Design review of a minibinder for an Acinetobacter baumannii 3'-5' exonuclease

Target sequence: YEYDIPFAKRYLIDKGLIPAEGDEELTMLAFAIATLYHEGEEFGTGPILMISYADGSEARVITWKKIDLPYVDVVSTEKEMIKRFLRVVREKDPDVLITYNGDNFDFAYLKKRSEELGIKFTLGRDGSEPKIQRMGDRFAVEVKGRIHFDLY

Starting binder, 63 residues: QAEEIAFRFKEALRKIIEEVLEEEEDDDDDDEEEEEEERNYYDQLISKRYKQLLKIIAVLASQ

Folding the sequences together gives this model.
Amino acid sequence: YEYDIPFAKRYLIDKGLIPAEGDEELTMLAFAIATLYHEGEEFGTGPILMISYADGSEARVITWKKIDLPYVDVVSTEKEMIKRFLRVVREKDPDVLITYNGDNFDFAYLKKRSEELGIKFTLGRDGSEPKIQRMGDRFAVEVKGRIHFDLY
Amino acid sequence: QAEEIAFRFKEALRKIIEEVLEEEEDDDDDDEEEEEEERNYYDQLISKRYKQLLKIIAVLASQ
Repeated sequence: YEYDIPFAKRYLIDKGLIPAEGDEELTMLAFAIATLYHEGEEFGTGPILMISYADGSEARVITWKKIDLPYVDVVSTEKEMIKRFLRVVREKDPDVLITYNGDNFDFAYLKKRSEELGIKFTLGRDGSEPKIQRMGDRFAVEVKGRIHFDLY
Repeated sequence: QAEEIAFRFKEALRKIIEEVLEEEEDDDDDDEEEEEEERNYYDQLISKRYKQLLKIIAVLASQ
């Protein structure tokens, strides 16, 4: 049944981020934000409309728009949405955060919106904010105590 | 299973965007070409996001 080696673990081993040998299973959380940002607009000027996340146990959406779906958590404001997402990450305490193009978009957008809303966007296991670093001709996001796996 | 989860996120995004657009649909608007272009833009955005979400969720399912 588990014939195929987990893709995410194999990728991380090949990149040298975790050892090839090990007994521990990594916990993972995938997330993505949605916004109406267009290229050419000032980055971070529009609100985040929703944050979606999934792991092995559930898949849910957080939004401040009033929609009615059983897997959607409606909160009062964008600020409360971001705070709810931080609580989800803290409680699940994932070893790996999985994104699509999070290095260049999701984390930077979340940090920008958090600054505008007066929130400290603390995703690190040590309570730190994500650190966005230039790595040659691309960006990389570090979240202390966790691994960021960008599928882009 | 990954397709089911990605569809859930796509459906939520579609409903949220519909909520954002409701203000424009309440106006008496005879410019159907302009409205169609806006809807086409959001349809493309939703489709692109669905494909990205499917990739993310497929990684989880490979565990």

The binder laid two helices across a largely hydrophobic strand surface. Helix 1 ran from target A59 and V61 toward the loop bearing K65, I67, L69 and Y71. Helix 2 passed from target L36 and H38 to A30, Y100 and L151. All structures and binding effects here were computed, and none was observed experimentally. Mutated positions are always the binder's.

Candidate 1. With V to E at position 20, R to I at 49, I to T at 56 and V to M at 59, predicted association was strongly disfavored relative to the starting design. No reliable pose emerged. Binder R49 had hydrogen-bonded to the target's I33 backbone and paired with its D106, which isoleucine's side chain cannot do. Threonine also brought polarity among target A30, T99, Y100 and L151. Either could have hurt.

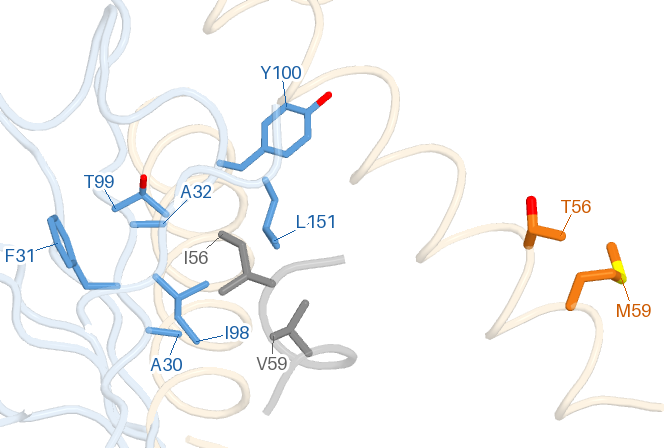
I to T at 56 and V to M at 59, laid onto the earlier pose near target A30, Y100 and L151, with old side chains gray, new ones orange and target residues blue. These views use one predicted model apiece and draw its polar contacts as dashes; only those that persist from model to model count as bonds in the text.

Candidate 2. This combined A to S at position 12, E to L at 19, R to K at 49 and V to G at 59. The predicted verdict was a large loss, without a dependable pose. Serine put a hydroxyl where alanine had met target V61, lysine lacked arginine's hydrogen-bonding reach, and glycine removed a side chain from target L151 while possibly loosening the helix.

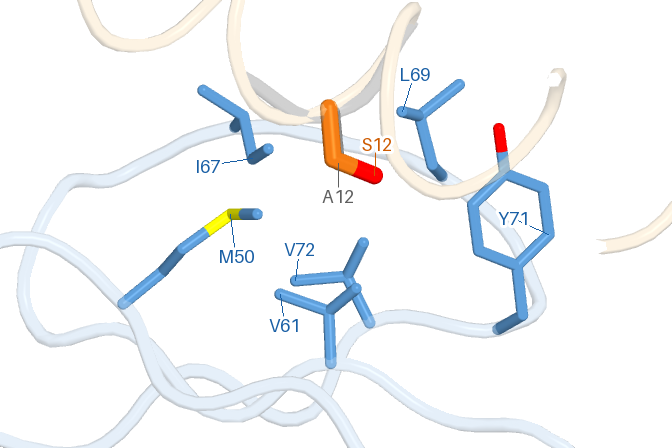
A to S at 12, near target M50, V61 and I67.

Candidate 3. After F to V at position 9, I to F at 17, I to L at 57 and Q to R at 63, predicted binding was worse than the working design's. Binder F9 had covered target S52, A59, R60 and V61, whereas valine reached only S52. New packing of binder F17 on target L36 and L49 apparently did not compensate, and position 63 also let go of target M28.

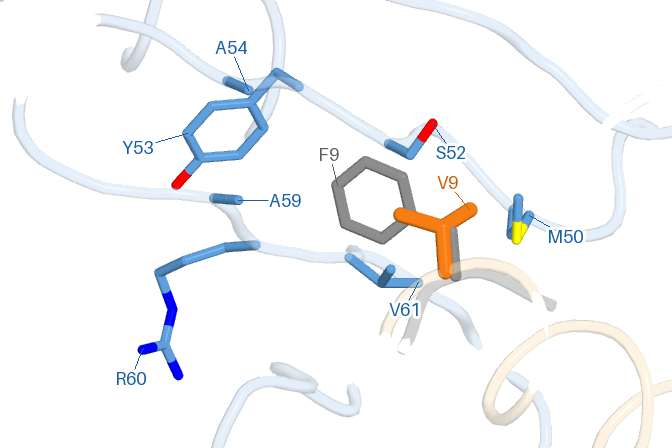
F to V at 9, near target S52, A59, R60 and V61.

Candidate 4. For R to F at position 8 and F to Y at 9, modelled association was heavily disfavored, and the binder found no convincing placement. The ring at 8 replaced a flexible chain lying against target Y71. Tyrosine's hydroxyl may have been hard to accommodate on the strands, though the two effects could not be separated.

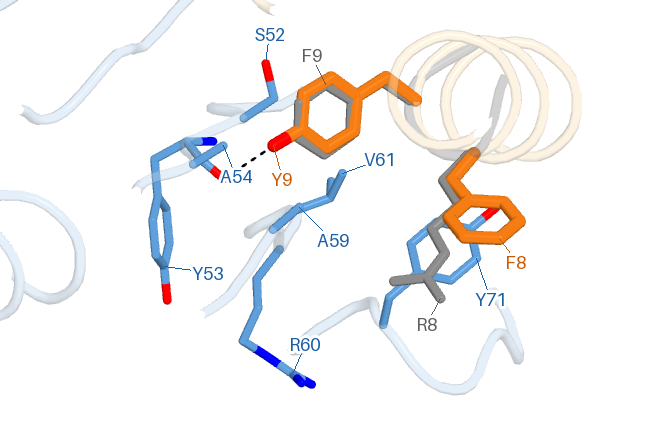
R to F at 8 and F to Y at 9, near target S52, V61 and Y71.

Candidate 5. The mutations were K to W at position 15 and Y to T at 41. The computed verdict was a large loss, with the pose unresolved. Tryptophan may have been too bulky where lysine had rested on target I67 and L69, or threonine too short to replace the ring against target H38.

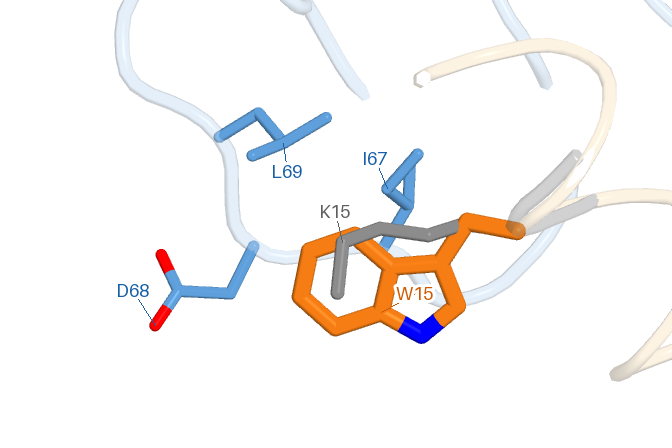
K to W at 15, near target I67, D68 and L69.

Candidate 6. Following I to F at position 5, R to G at 8, F to H at 9 and L to E at 53, predicted binding was far worse, with no trustworthy pose. Glycine removed the side chain against target Y71, histidine made the contact with target V61 more polar, and glutamate put charge near target A32. Each was a plausible liability.

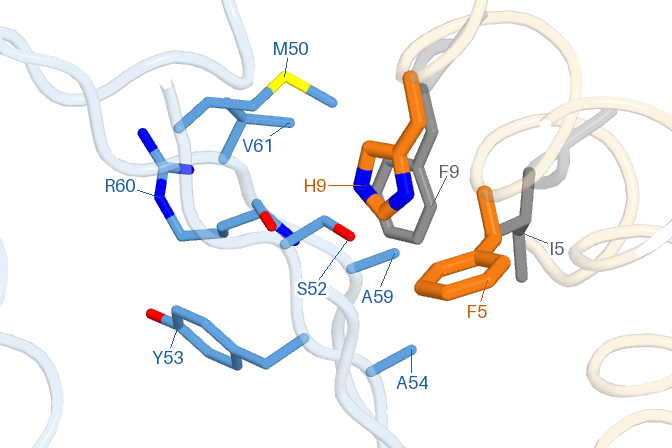
I to F at 5 and F to H at 9, near target S52, A59 and V61.

Candidate 7. With R to M at position 8 and E to K at 11, predicted association was favored over the working design, and both were carried forward. Methionine kept the packing and backbone hydrogen bond with target Y71. Lysine settled on target L69, which glutamate had only grazed, perhaps because its hydrocarbon stem is longer. Binder F9 also reached target Y53.

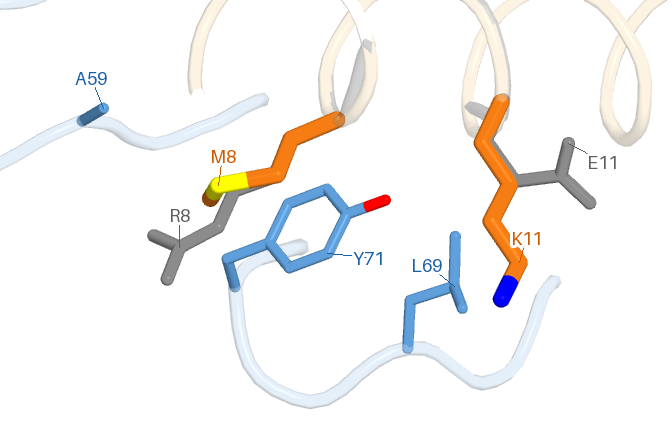
R to M at 8 and E to K at 11, near target L69 and Y71.

Candidate 8. This paired K to N at position 15 with L to K at 45. The predicted verdict was a loss. Asparagine held target I67 but lost L69, and binder V59 left target F149. Binder K45 gained a hydrogen bond to the target's Y37 backbone, which apparently could not offset the reduced packing or its own added charge.

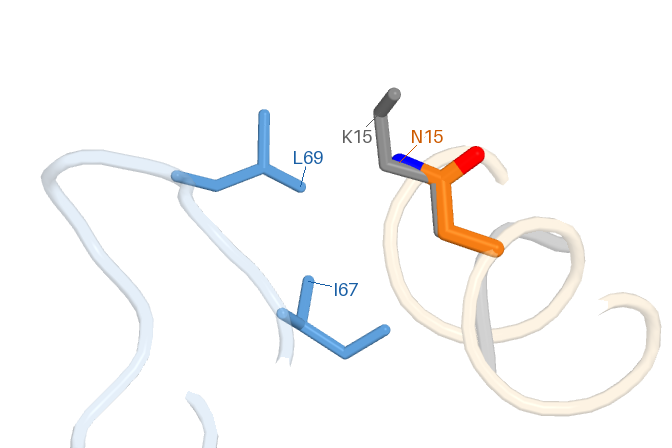
K to N at 15, near target I67 and L69.

Candidate 9. After L to I at position 53 and A to F at 61, computed binding was better, and this became the working design. The mutated residues' contacts did not explain it: position 53 still only brushed target A32 and S52, and 61 made no lasting contact. Binder I17 gained packing on target L36 and binder V20 on target K65, suggesting a subtle reseating.

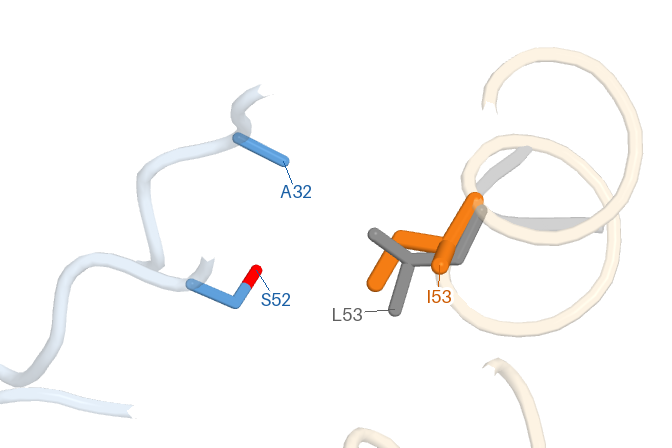
L to I at 53, near target A32 and S52.

Candidate 10. For E to H at position 19 and S to L at 62, predicted association was on par with the working design, which was retained. Histidine loosened the contact with target K65, while leucine packed on target I5, which serine had scarcely reached. The effects may have cancelled, or both been small.

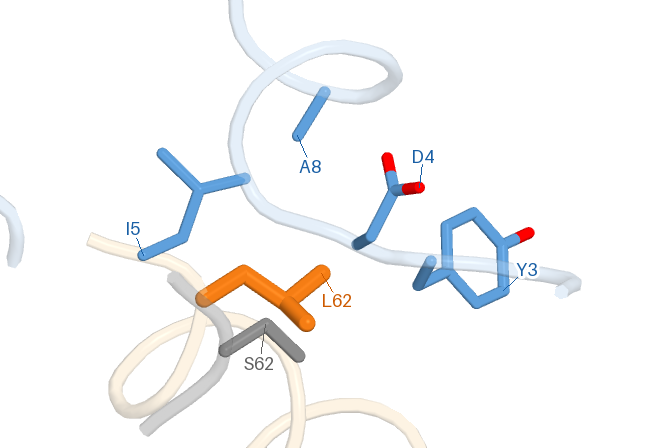
S to L at 62, near target Y3, I5 and A8.

Candidate 11. The mutations were K to R at position 11 and A to V at 12. The modelled verdict was neutral, and neither was kept. Arginine preserved packing on target L69. Valine reached beyond target V61 to M50, I67, Y71 and V72, but binder V20 and Y42 lost contacts. Filling this hollow may have lifted the binder elsewhere.

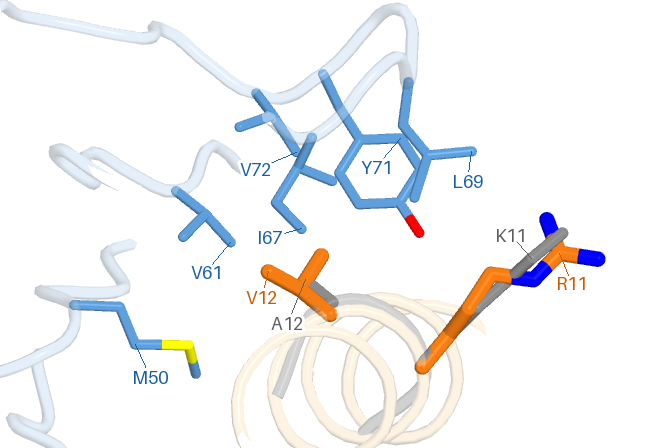
A to V at 12 and K to R at 11, near target M50, V61 and L69.

Candidate 12. Following K to N at position 11, E to Y at 23, K to H at 55 and Q to S at 63, predicted binding was far worse. Tyrosine forfeited the salt bridge to target K65, and asparagine exchanged packing on target L69 for a hydrogen bond to Y71. Histidine stayed on target Y100, while serine lost only a marginal contact. The helix 1 changes therefore seemed the likelier causes.

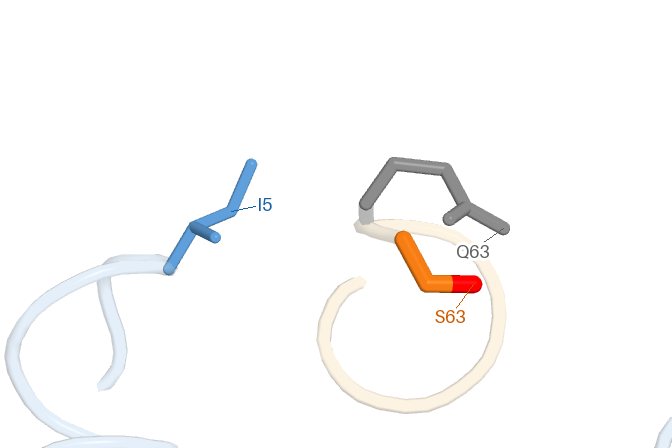
Q to S at 63, near target I5.

Candidate 13. With F to N at position 9, L to I at 13, V to W at 59 and L to S at 60, computed association was strongly disfavored, and no credible pose remained. Small polar residues replaced both the ring on target V61 and the leucine on target M28, A30 and A54, probably weakening both helices' hold. Tryptophan may also have crowded target I98.

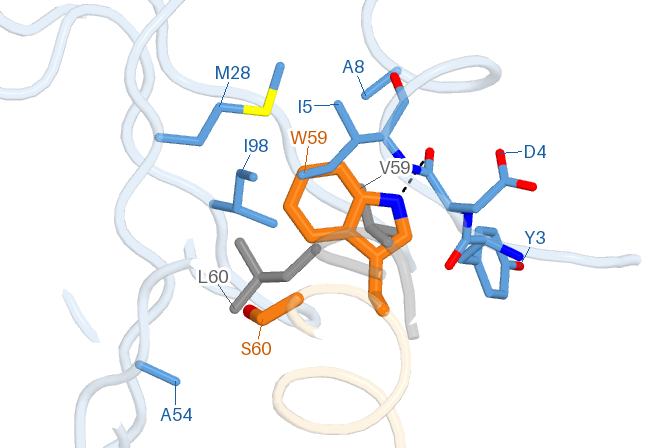
V to W at 59 and L to S at 60, near target M28, A54 and I98.

Candidate 14. This combined E to V at position 19, L to Y at 45, I to M at 57 and V to A at 59. The predicted verdict was a gain, and all four were adopted. Where leucine had made no sustained contact, tyrosine packed on target A34 and hydrogen-bonded to the T35 backbone. Methionine settled on target A54, and valine remained against target K65. Alanine kept target L151 but gave up I98 and F149, perhaps letting the helix sit closer. Binder Y41 also gained a hydrogen bond to the target's Y37 backbone. No single mutation could be credited.

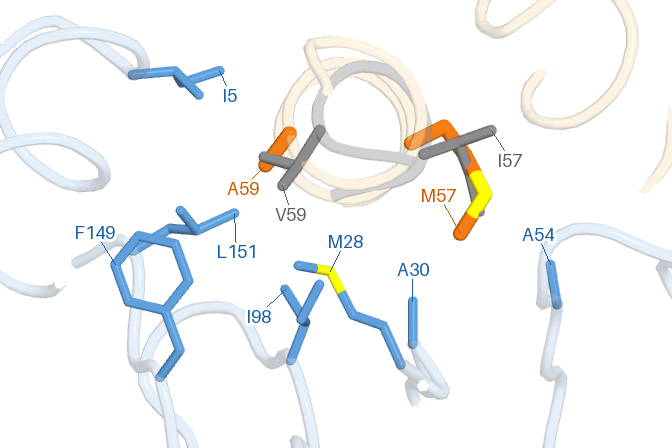
I to M at 57 and V to A at 59, near target A54, I98 and L151.

Candidate 15. After K to Q at position 15 and I to L at 56, predicted binding matched that of the working design, which stood. Glutamine still spanned target I67 and L69, so charge seemed dispensable there. Leucine traded target Y100 for I98, while binder I53 and L60 lost packing, suggesting contacts were merely redistributed.

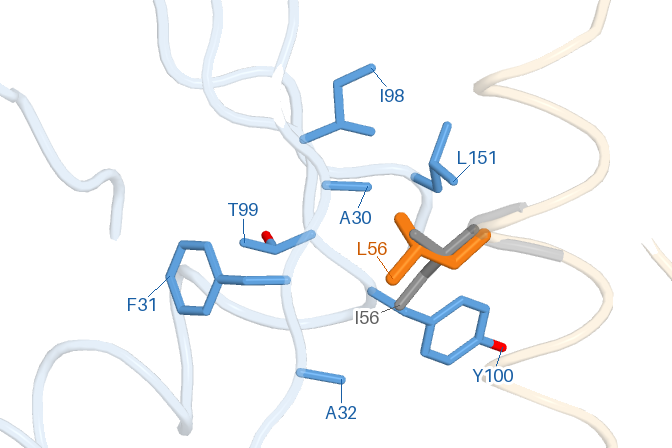
I to L at 56, near target A30, I98 and Y100.

Candidate 16. For M to K at position 8, K to A at 15, Q to I at 52 and K to A at 55, modelled association was about level, and none was adopted. Lysine preserved both interactions with target Y71, and positions 52 and 55 still touched target Y100. Position 15 lost target L69, and binder R49 lost its salt bridge to target D106. Neither contact seemed essential here, although the more hydrophobic isoleucine may have compensated.

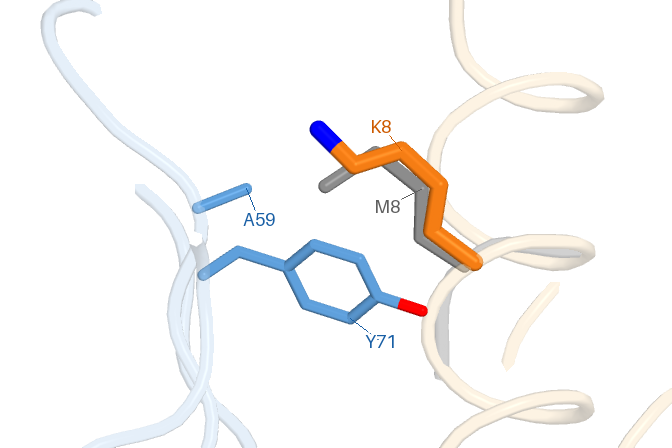
M to K at 8, near target A59 and Y71.

Candidate 17. The mutations were L to I at position 21 and I to L at 56. The computed verdict was neutral, leaving the working design unchanged. Position 21 remained off the interface, and leucine again swapped target Y100 for I98. The repeat suggested that either aliphatic isomer suited position 56.

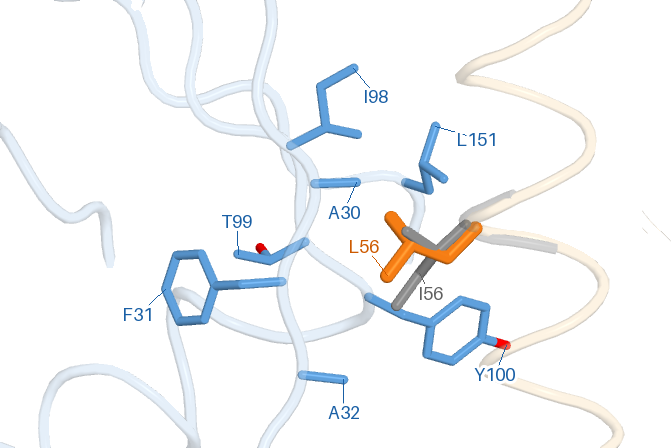
I to L at 56, near target I98, T99 and L151.

Candidate 14 was the best overall, incorporating the mutations of candidates 7 and 9. It had a confidently modelled interface and was predicted to bind far better than the start.

Final binder: QAEEIAFMFKKALRKIIEVVLEEEEDDDDDDEEEEEEERNYYDQYISKRYKQILKIMAALFSQ

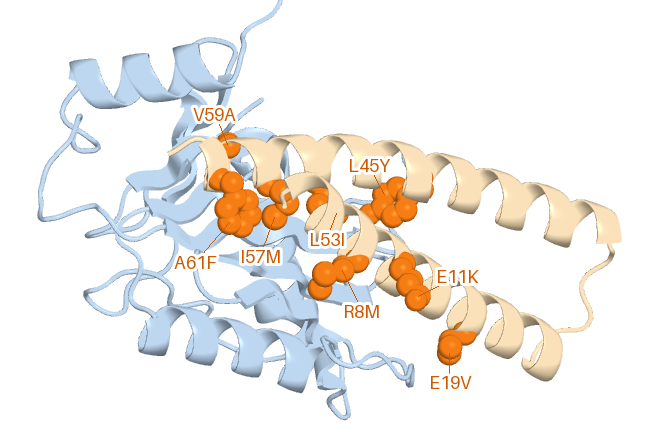
The final complex, with the target pale blue, the binder pale orange and side chains that differ from the start as orange spheres.

Since mutations always came in groups, the preferences at individual positions remain inferences. On helix 1, the predictions favored phenylalanine at 9 over the target's strands, and every candidate replacing it fared worse. They favored a long, flexible side chain at 8 against target Y71, lysine or arginine at 11 against target L69, and alanine or valine at 12. Binder L13, I16 and V20 supplied hydrophobic packing around target L49 and M50, with E23 pairing with target K65.

On helix 2, the predictions favored tyrosines at 41 and 45 and arginine at 49, all hydrogen-bonding to the target backbone between I33 and Y37. Beyond these, they favored aliphatic packing: isoleucine at 53, isoleucine or leucine at 56, methionine at 57, alanine at 59 and leucine at 60, facing target A30, A32, A54, I98 and L151. They argued against polar residues at 9, 12, 53, 56 and 60, glycine in the contacting helices, and large rings at 8, 15 and 59. Extra contacts at one residue brought no predicted benefit when neighboring packing was lost, as with valine at 12.